The target is a bacterial glycine cleavage system H protein, the small lipoyl carrier that shuttles intermediates during glycine breakdown. The site combines a charged loop near its N-terminus, neighboring strands and loops, and a helical stretch at its C-terminus.

Target sequence: MKVLEGLKYSKEHEWVKVLEDNKVSVGITDFAQDELGDIVFVNLPAVGQEIKVGETLASLESVKSASDVYSPVSGKVVEVNEKLKNSPEIINDDPYGEGWIAVIELSDVSVLDTLMSAEEYKQFIGE

The starting binder is an antibody Fv: VH: QVQLVQSGAEVKKPGASVKVSCKAFGYDFLLYDIHWVRQAPGQGLEWVGWIKIRRDKTNYAQKFQGRVTMTRDTSISTAYMELSRLRSDDTAVYYCARDGIFLPLFGIWGQGTMVTVSS VL: DIQMTQSPSSVSASVGDRVTIACRASESIVKLLNWYQQRPGKAPQLLIYAASSLHSGVPSRFSGSGSGTDFTLTINSLQPEDFATYYCQQYAEMRVTFGGGTKLEIK

A model of the two together, with the target as the first chain:
Amino acid sequence: MKVLEGLKYSKEHEWVKVLEDNKVSVGITDFAQDELGDIVFVNLPAVGQEIKVGETLASLESVKSASDVYSPVSGKVVEVNEKLKNSPEIINDDPYGEGWIAVIELSDVSVLDTLMSAEEYKQFIGE
Amino acid sequence: QVQLVQSGAEVKKPGASVKVSCKAFGYDFLLYDIHWVRQAPGQGLEWVGWIKIRRDKTNYAQKFQGRVTMTRDTSISTAYMELSRLRSDDTAVYYCARDGIFLPLFGIWGQGTMVTVSS
Amino acid sequence: DIQMTQSPSSVSASVGDRVTIACRASESIVKLLNWYQQRPGKAPQLLIYAASSLHSGVPSRFSGSGSGTDFTLTINSLQPEDFATYYCQQYAEMRVTFGGGTKLEIK
Repeated sequence: MKVLEGLKYSKEHEWVKVLEDNKVSVGITDFAQDELGDIVFVNLPAVGQEIKVGETLASLESVKSASDVYSPVSGKVVEVNEKLKNSPEIINDDPYGEGWIAVIELSDVSVLDTLMSAEEYKQFIGE
Repeated sequence: QVQLVQSGAEVKKPGASVKVSCKAFGYDFLLYDIHWVRQAPGQGLEWVGWIKIRRDKTNYAQKFQGRVTMTRDTSISTAYMELSRLRSDDTAVYYCARDGIFLPLFGIWGQGTMVTVSS
Repeated sequence: DIQMTQSPSSVSASVGDRVTIACRASESIVKLLNWYQQRPGKAPQLLIYAASSLHSGVPSRFSGSGSGTDFTLTINSLQPEDFATYYCQQYAEMRVTFGGGTKLEIK
């Protein structure tokens, strides 16, 4: 399973990429997409939506199951990946790149300190 | 107030089963996973397994594979651990503990349930 | 499975002493190591998470250090209420094991 250096990770298998001082992009890890299998539907959040840490940011449906993506951060959704509406398999193919789900403008940047480093996450999943 | 409240003490005979409940208060039950940890009298802590509440997935310690079942009822915010084919060495206090939402830690514990297995 | 070895198994100390408890993992767990205090007849309570981060409400006389395989819990200026058993706990590979515990007895 791939784990990208320089990202932050949750035990629920979300990744966070810092884009600017107060903006992050969020997606699911390679481990998570592999566990879910082929993703056939993504329920995206609304742009402008306020989101709190631990709330459901998105819902994924795969051939095996349904799963929620929890927001690892609090803030406002400022962008969503519209490509996932027609091509949800992008998450399976490129989970850390084109498979991003939402960009969030943070209300509190200190929440990033509650997430795992890439090294910690690798050990958490046994890689 | 965030807390986990467990069912009362149980006395069982060898070969029976026991089902311990763990009711959650003061937080969104779906957001956090539940672990079960036991402690035999005078002994250390022993991990039994976890259940992911929203996903309804389980992971059991090898020692308990085939004898333990963890379930939950989200309508009443309650997790369960059932241990079958009880033996005298299953006598222990059984705790439920809430996993962290993003960091792997047990910040909230139930009060414990004493299960005594004797003939 | 990752085995956790605590030492010593018990220690006696006086109020005001500095006590150090060790925990060793059978393979690297980076910083996926927590410490718990268990007072007699009570459930365990989280003291330290991620090897060195102090849990909310825990007195500053407690500290944790280490990374990889070797970890320590230190109690500065031991108090009477610190009489308890202390457990380390690893959470690597999405599985949990506890150390065998260290019983702290106050003289």

Numbering is sequential along each chain. Binder residues carry the prefix VH or VL, and all others belong to the target. Every structure and every effect on binding described here is computed, with nothing measured. Each step mutates the best design so far, the current lead, and is compared with it.

Step 1 is VH Pro104Ile, which seems to leave predicted complex formation unaffected. Both the proline and the isoleucine at this CDR-H3 position rest against target Phe124. VH Arg55 picks up a contact with Tyr70, and VH Leu103 one with Met116, but without evident benefit. The starting design remains the current lead.

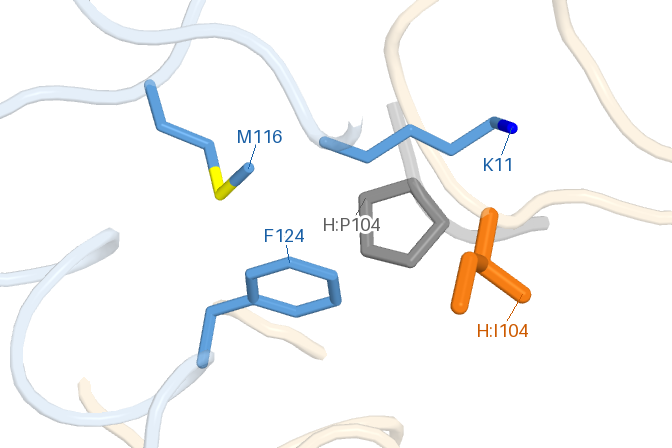
VH Pro104Ile, with the old side chain in gray, the new one in orange, and target Lys11, Met116 and Phe124 in blue. These views use one predicted model apiece and draw its polar contacts as dashes; a bond that most other predictions lack is treated as absent in the text.

Step 2 tries VL Leu32Ser, and the binder's predicted hold on the target is weaker. The CDR-L1 leucine lies against Gln123 and Phe124 in the target's C-terminal helix. The serine variant cannot be placed reliably, but a small polar side chain would plausibly leave that surface poorly covered. The leucine stays.

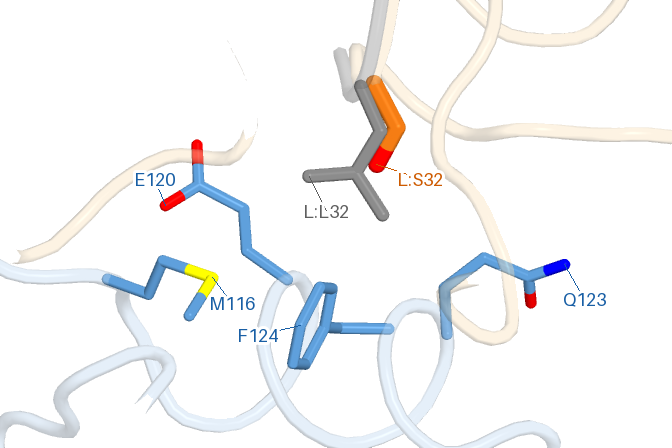
VL Leu32Ser, laid onto the earlier design's pose, with target Met116, Glu120, Gln123 and Phe124.

The way I see it, VL Glu93Gly in step 3 is a predicted gain for binding. This CDR-L3 residue makes backbone-to-backbone hydrogen bonds with Gln123 and Phe124, and glycine keeps them while giving up a contact with Gly126. It may let the backbone settle more comfortably, or it may help by removing a negative charge near an acidic target. The mutation joins the lead.

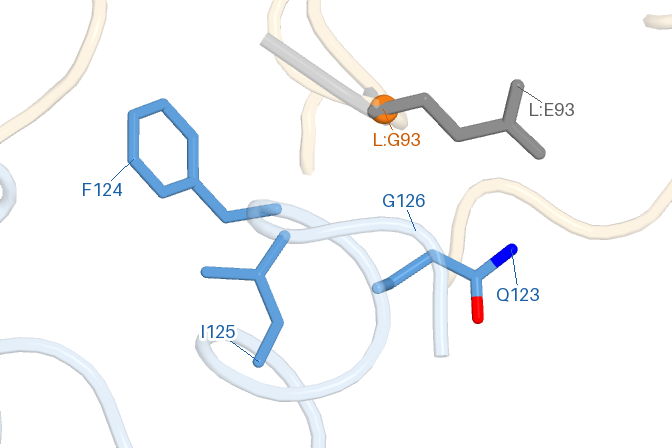
VL Glu93Gly beside target Gln123, Phe124, Ile125 and Gly126.

In step 4, VH Phe102Val is predicted to favor complex formation relative to the current lead. The CDR-H3 phenylalanine touches Val53 and Leu115, whereas valine nestles among Ser10, Pro72 and Leu115. Both make a backbone hydrogen bond with Lys11. A compact, branched side chain apparently suits this spot better than an aromatic ring, and the valine is carried forward.

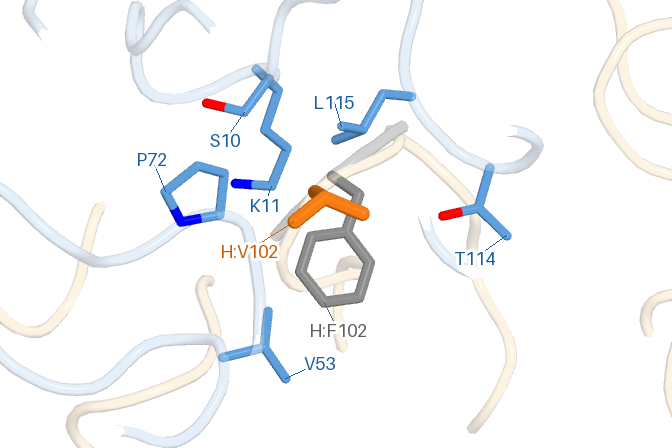
VH Phe102Val among target Ser10, Lys11, Val53, Pro72 and Leu115.

In the VL Leu32Phe variant of step 5, the modelled hold on the target is far weaker. In the lead, the leucine contacts Glu120, Gln123 and Phe124, while phenylalanine yields no dependable binding arrangement. Since serine also fared worse, the position probably needs leucine's size and shape as well as its hydrophobicity. The mutation is dropped.

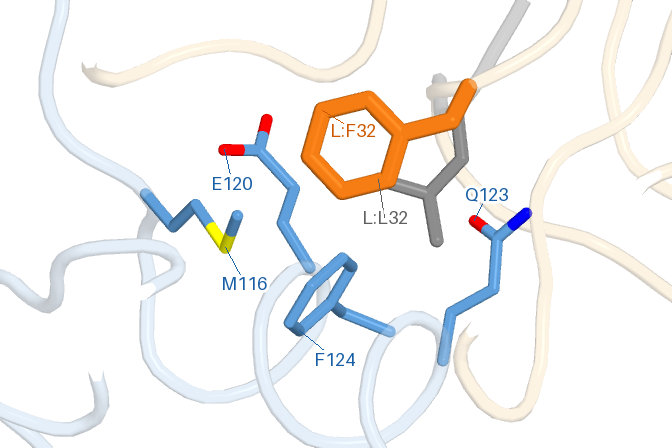
VL Leu32Phe with target Met116, Glu120, Gln123 and Phe124.

I read step 6, VH Val102Ala, as a loss for predicted binding. Alanine preserves the backbone hydrogen bond with Lys11 but no longer reaches Ser10, Pro72 or Leu115. Alongside the phenylalanine result, this suggests a preferred size, with a lone methyl group too small to fill the space. The lead keeps valine.

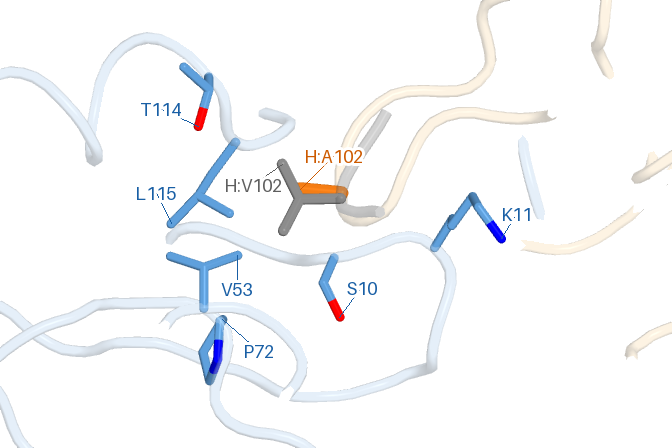
VH Val102Ala with target Ser10, Lys11, Pro72 and Leu115.

Step 7 makes VH Arg54Lys, which seems to disfavor the predicted complex. The CDR-H2 arginine hydrogen-bonds to the backbone of target Gly54 and leans on Tyr70. Lysine keeps the Tyr70 contact and trades the backbone bond for a hydrogen bond to Thr56 and a salt bridge with Asp68. That looks like a fair exchange, so the contacts do not explain the result. Arginine is retained.

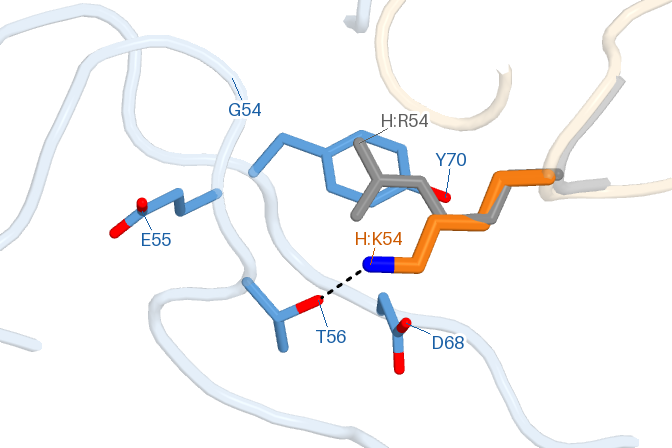
VH Arg54Lys near target Gly54, Thr56, Asp68 and Tyr70.

With VH Arg54Tyr in step 8, the binder's computed grip is weaker. Tyrosine lies against Asp68 but makes neither the hydrogen bond to target Gly54 nor the Tyr70 contact, and neighboring VH Arg55 also loses touch with Tyr70. Both replacements give up the Gly54 bond, which may be part of arginine's advantage in this lead. Arginine stays.

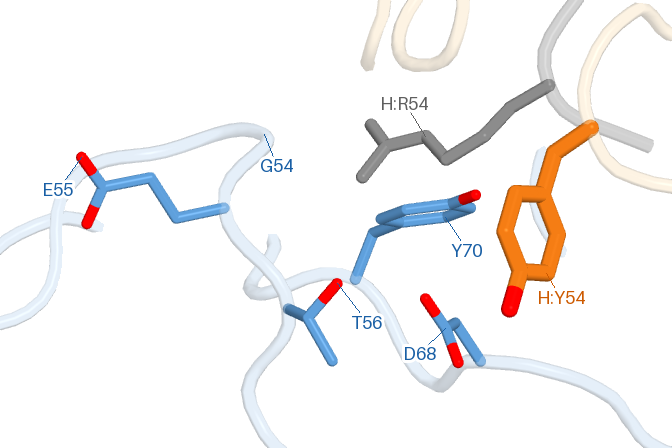
VH Arg54Tyr near target Gly54, Asp68 and Tyr70.

To my eye, VL Glu27Gln in step 9 is a non-event for predicted binding. Neither residue at this CDR-L1 position makes a lasting contact with the target, so removing the charge presumably has little to act on. The current lead is unchanged.

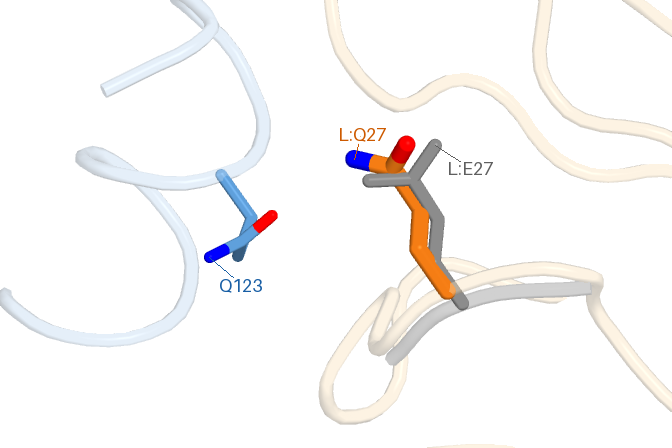
VL Glu27Gln shown with target Gln123.

Step 10, VH Asp33Glu, is expected to disfavor complex formation compared with the lead. Either acid at this CDR-H1 position forms a salt bridge with Lys11 while sitting near the like-charged Glu12. The difference appears at VH Arg55, which loses its salt bridge with Glu12, its hydrogen bond to the Asp68 backbone and its contact with Tyr70. The extra methylene may unsettle a closely spaced network of charges. Aspartate is kept.

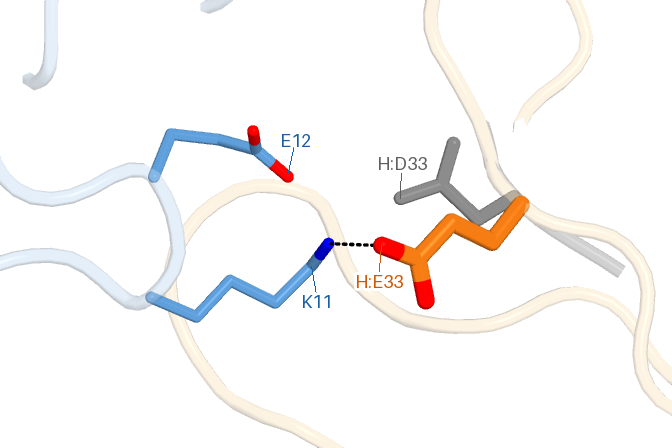
VH Asp33Glu with target Lys11 and Glu12.

Step 11 returns to VH Pro104Ile, and in this variant the predicted hold is stronger. Isoleucine keeps proline's contact with Phe124 and loses the one with Lys11, while VL Leu32 now reaches Met116. The same mutation made little difference in step 1, before the lead carried VL Glu93Gly and VH Phe102Val, so its value seems to depend on its surroundings. This time it joins the lead.

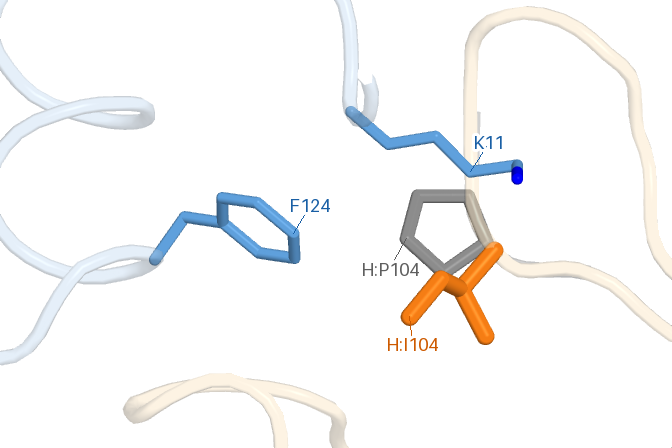
VH Pro104Ile with target Lys11 and Phe124.

As I see it, VH Arg55Ile + VH Leu103Gly + VL Ile29Pro in step 12 is a large predicted loss. In the lead, VH Arg55 forms a salt bridge with Glu12, hydrogen-bonds to Ser67 and the Asp68 backbone, and touches Tyr70. VH Leu103 covers Thr114 and Met116, and VL Ile29 only grazes Gln123. The variant has no trustworthy placement on the target. Lost polar bonds, lost packing and a proline-distorted loop are all possible causes that this step cannot separate. None of the mutations is kept.

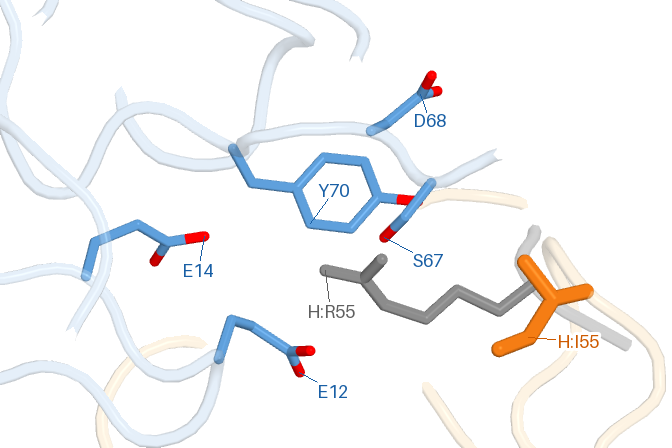
VH Arg55Ile with target Glu12, Ser67, Asp68 and Tyr70.

Relative to the current lead, VH Ile101Phe in step 13 is predicted to disfavor complex formation strongly. The CDR-H3 isoleucine rests on Val53, while phenylalanine spreads across Glu12, Val53, Gly54 and Tyr70. Next door, VH Val102 exchanges its Pro72 contact for one with Thr114. The ring touches more of the target, but it may nudge the loop out of place or crowd the charged Glu12. Isoleucine remains.

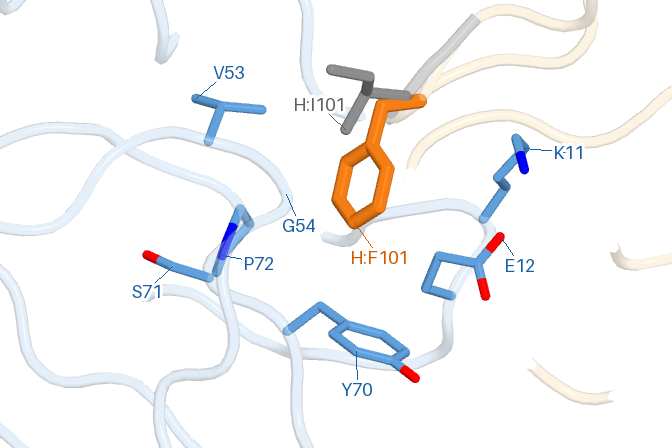
VH Ile101Phe among target Glu12, Val53, Gly54, Tyr70 and Pro72.

In step 14's variant, VH Leu31Ile + VH Leu103Ile + VL Tyr91Trp, the binder's modelled hold is stronger. VH Ile31 in CDR-H1 keeps the contact with target Gly54 but drops Glu55, and VH Ile103 only brushes Thr114 and Met116, where leucine sat firmly. In CDR-L3, VL Trp91 adds Met116 to tyrosine's contact with Phe124. Elsewhere, VL Met94 gains Ile125 and VH Ile104 eases away from Phe124. The broader indole ring may cover this hydrophobic patch better, but no single mutation can be credited. All three are carried forward.

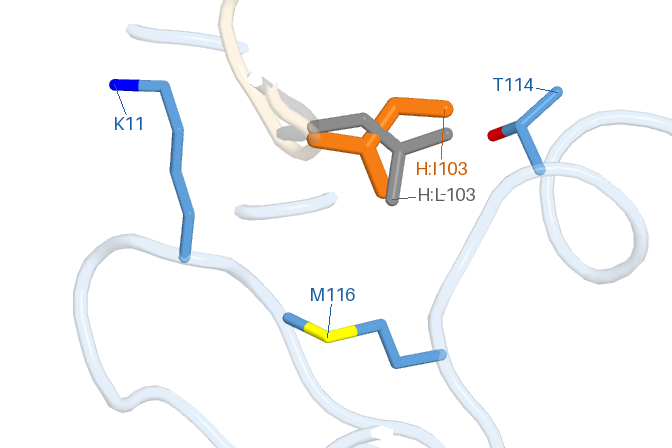
VH Leu103Ile with target Lys11, Thr114 and Met116.

I take VH Ile104Asp, step 15, to be a heavy loss for computed binding. Isoleucine only skims Lys11 and Phe124, whereas aspartate forms a salt bridge with Lys11. Meanwhile, VL Leu32 loses Met116 and VL Met94 loses Ile125. Lys11 already pairs with VH Asp33 and VH Asp99, so another acid probably adds little and is costly to bury beside a hydrophobic patch. The lead keeps isoleucine.

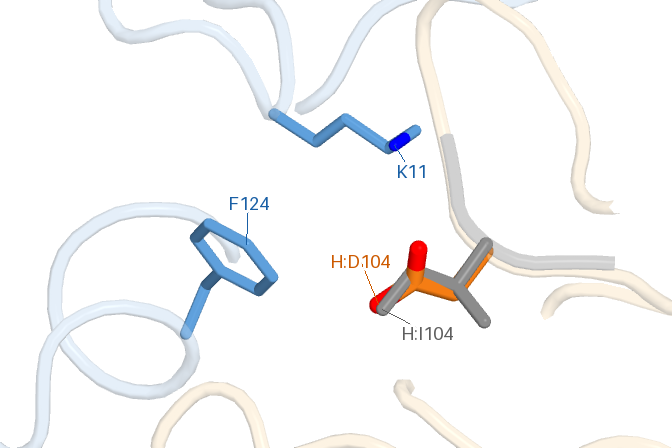
VH Ile104Asp with target Lys11 and Phe124.

Step 16 combines VH Asp99Gln + VH Ile103Tyr + VL Leu32Asn, which seems to disfavor the predicted complex sharply. The mutations remove a charge that pairs with Lys11, put a bulky ring where isoleucine lightly met Lys11, Thr114 and Met116, and swap the leucine against Met116, Glu120, Gln123 and Phe124 for a polar residue. No reliable complex emerges, and the blame cannot be divided, although the earlier results at VL Leu32 make that change a suspect. All three are dropped.

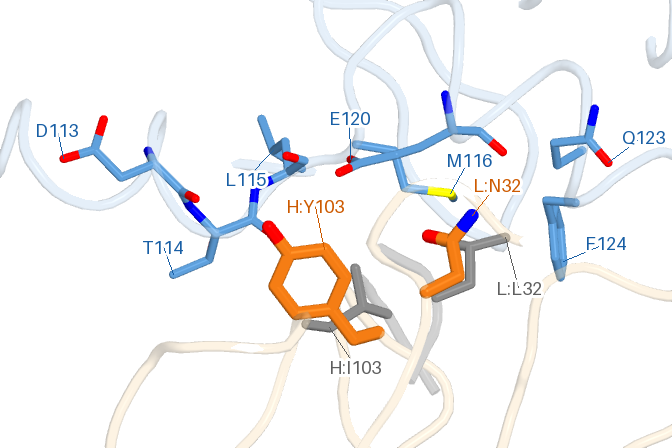
VL Leu32Asn + VH Ile103Tyr, laid onto the earlier design's pose, with target Thr114, Met116, Glu120, Gln123 and Phe124.

The best design of the series is the lead from step 14, which is predicted to bind far better than the start. It carries VH Leu31Ile + VH Phe102Val + VH Leu103Ile + VH Pro104Ile + VL Tyr91Trp + VL Glu93Gly.

Its sequence: VH: QVQLVQSGAEVKKPGASVKVSCKAFGYDFLIYDIHWVRQAPGQGLEWVGWIKIRRDKTNYAQKFQGRVTMTRDTSISTAYMELSRLRSDDTAVYYCARDGIVIILFGIWGQGTMVTVSS VL: DIQMTQSPSSVSASVGDRVTIACRASESIVKLLNWYQQRPGKAPQLLIYAASSLHSGVPSRFSGSGSGTDFTLTINSLQPEDFATYYCQQWAGMRVTFGGGTKLEIK

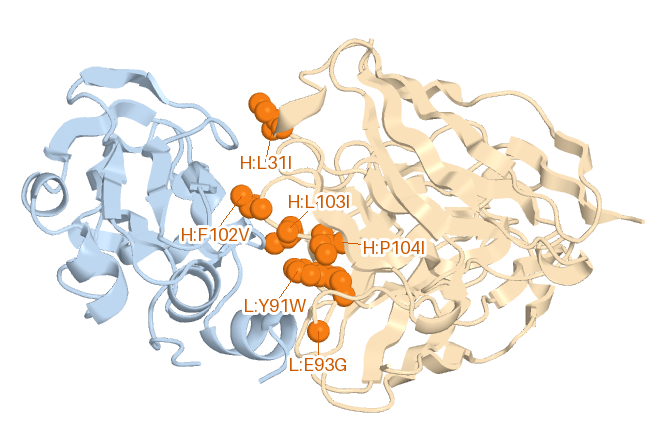
The whole final complex, with the target in pale blue, the binder in pale orange and the side chains that differ from the start as orange spheres.

For this target, the predictions favor a binder that meets the Lys11 loop with well-placed charges and the C-terminal helix with hydrophobic side chains. At the loop, VH Asp33 and VH Asp99 pair with Lys11, VH Lys52 pairs with Glu12, and the CDR-H3 backbone adds hydrogen bonds to Lys11. Beside them, the branched VH Ile101 and VH Val102 fit against Val53, Pro72 and Leu115, while VH Arg54 and VH Arg55 reach Tyr70 and Ser67. At the helix, VL Leu32, VL Trp91 and VL Met94 gather around Phe124, and glycine is preferred over glutamate at VL 93, where the backbone does the bonding.

The same predictions argue against phenylalanine at VH 101, VH 102 or VL 32, against shrinking VH Val102 to alanine or VL Leu32 to serine, and against lysine or tyrosine at VH 54. They also discourage a longer acid at VH 33 and an extra one at VH 104, even though both can form a salt bridge with Lys11.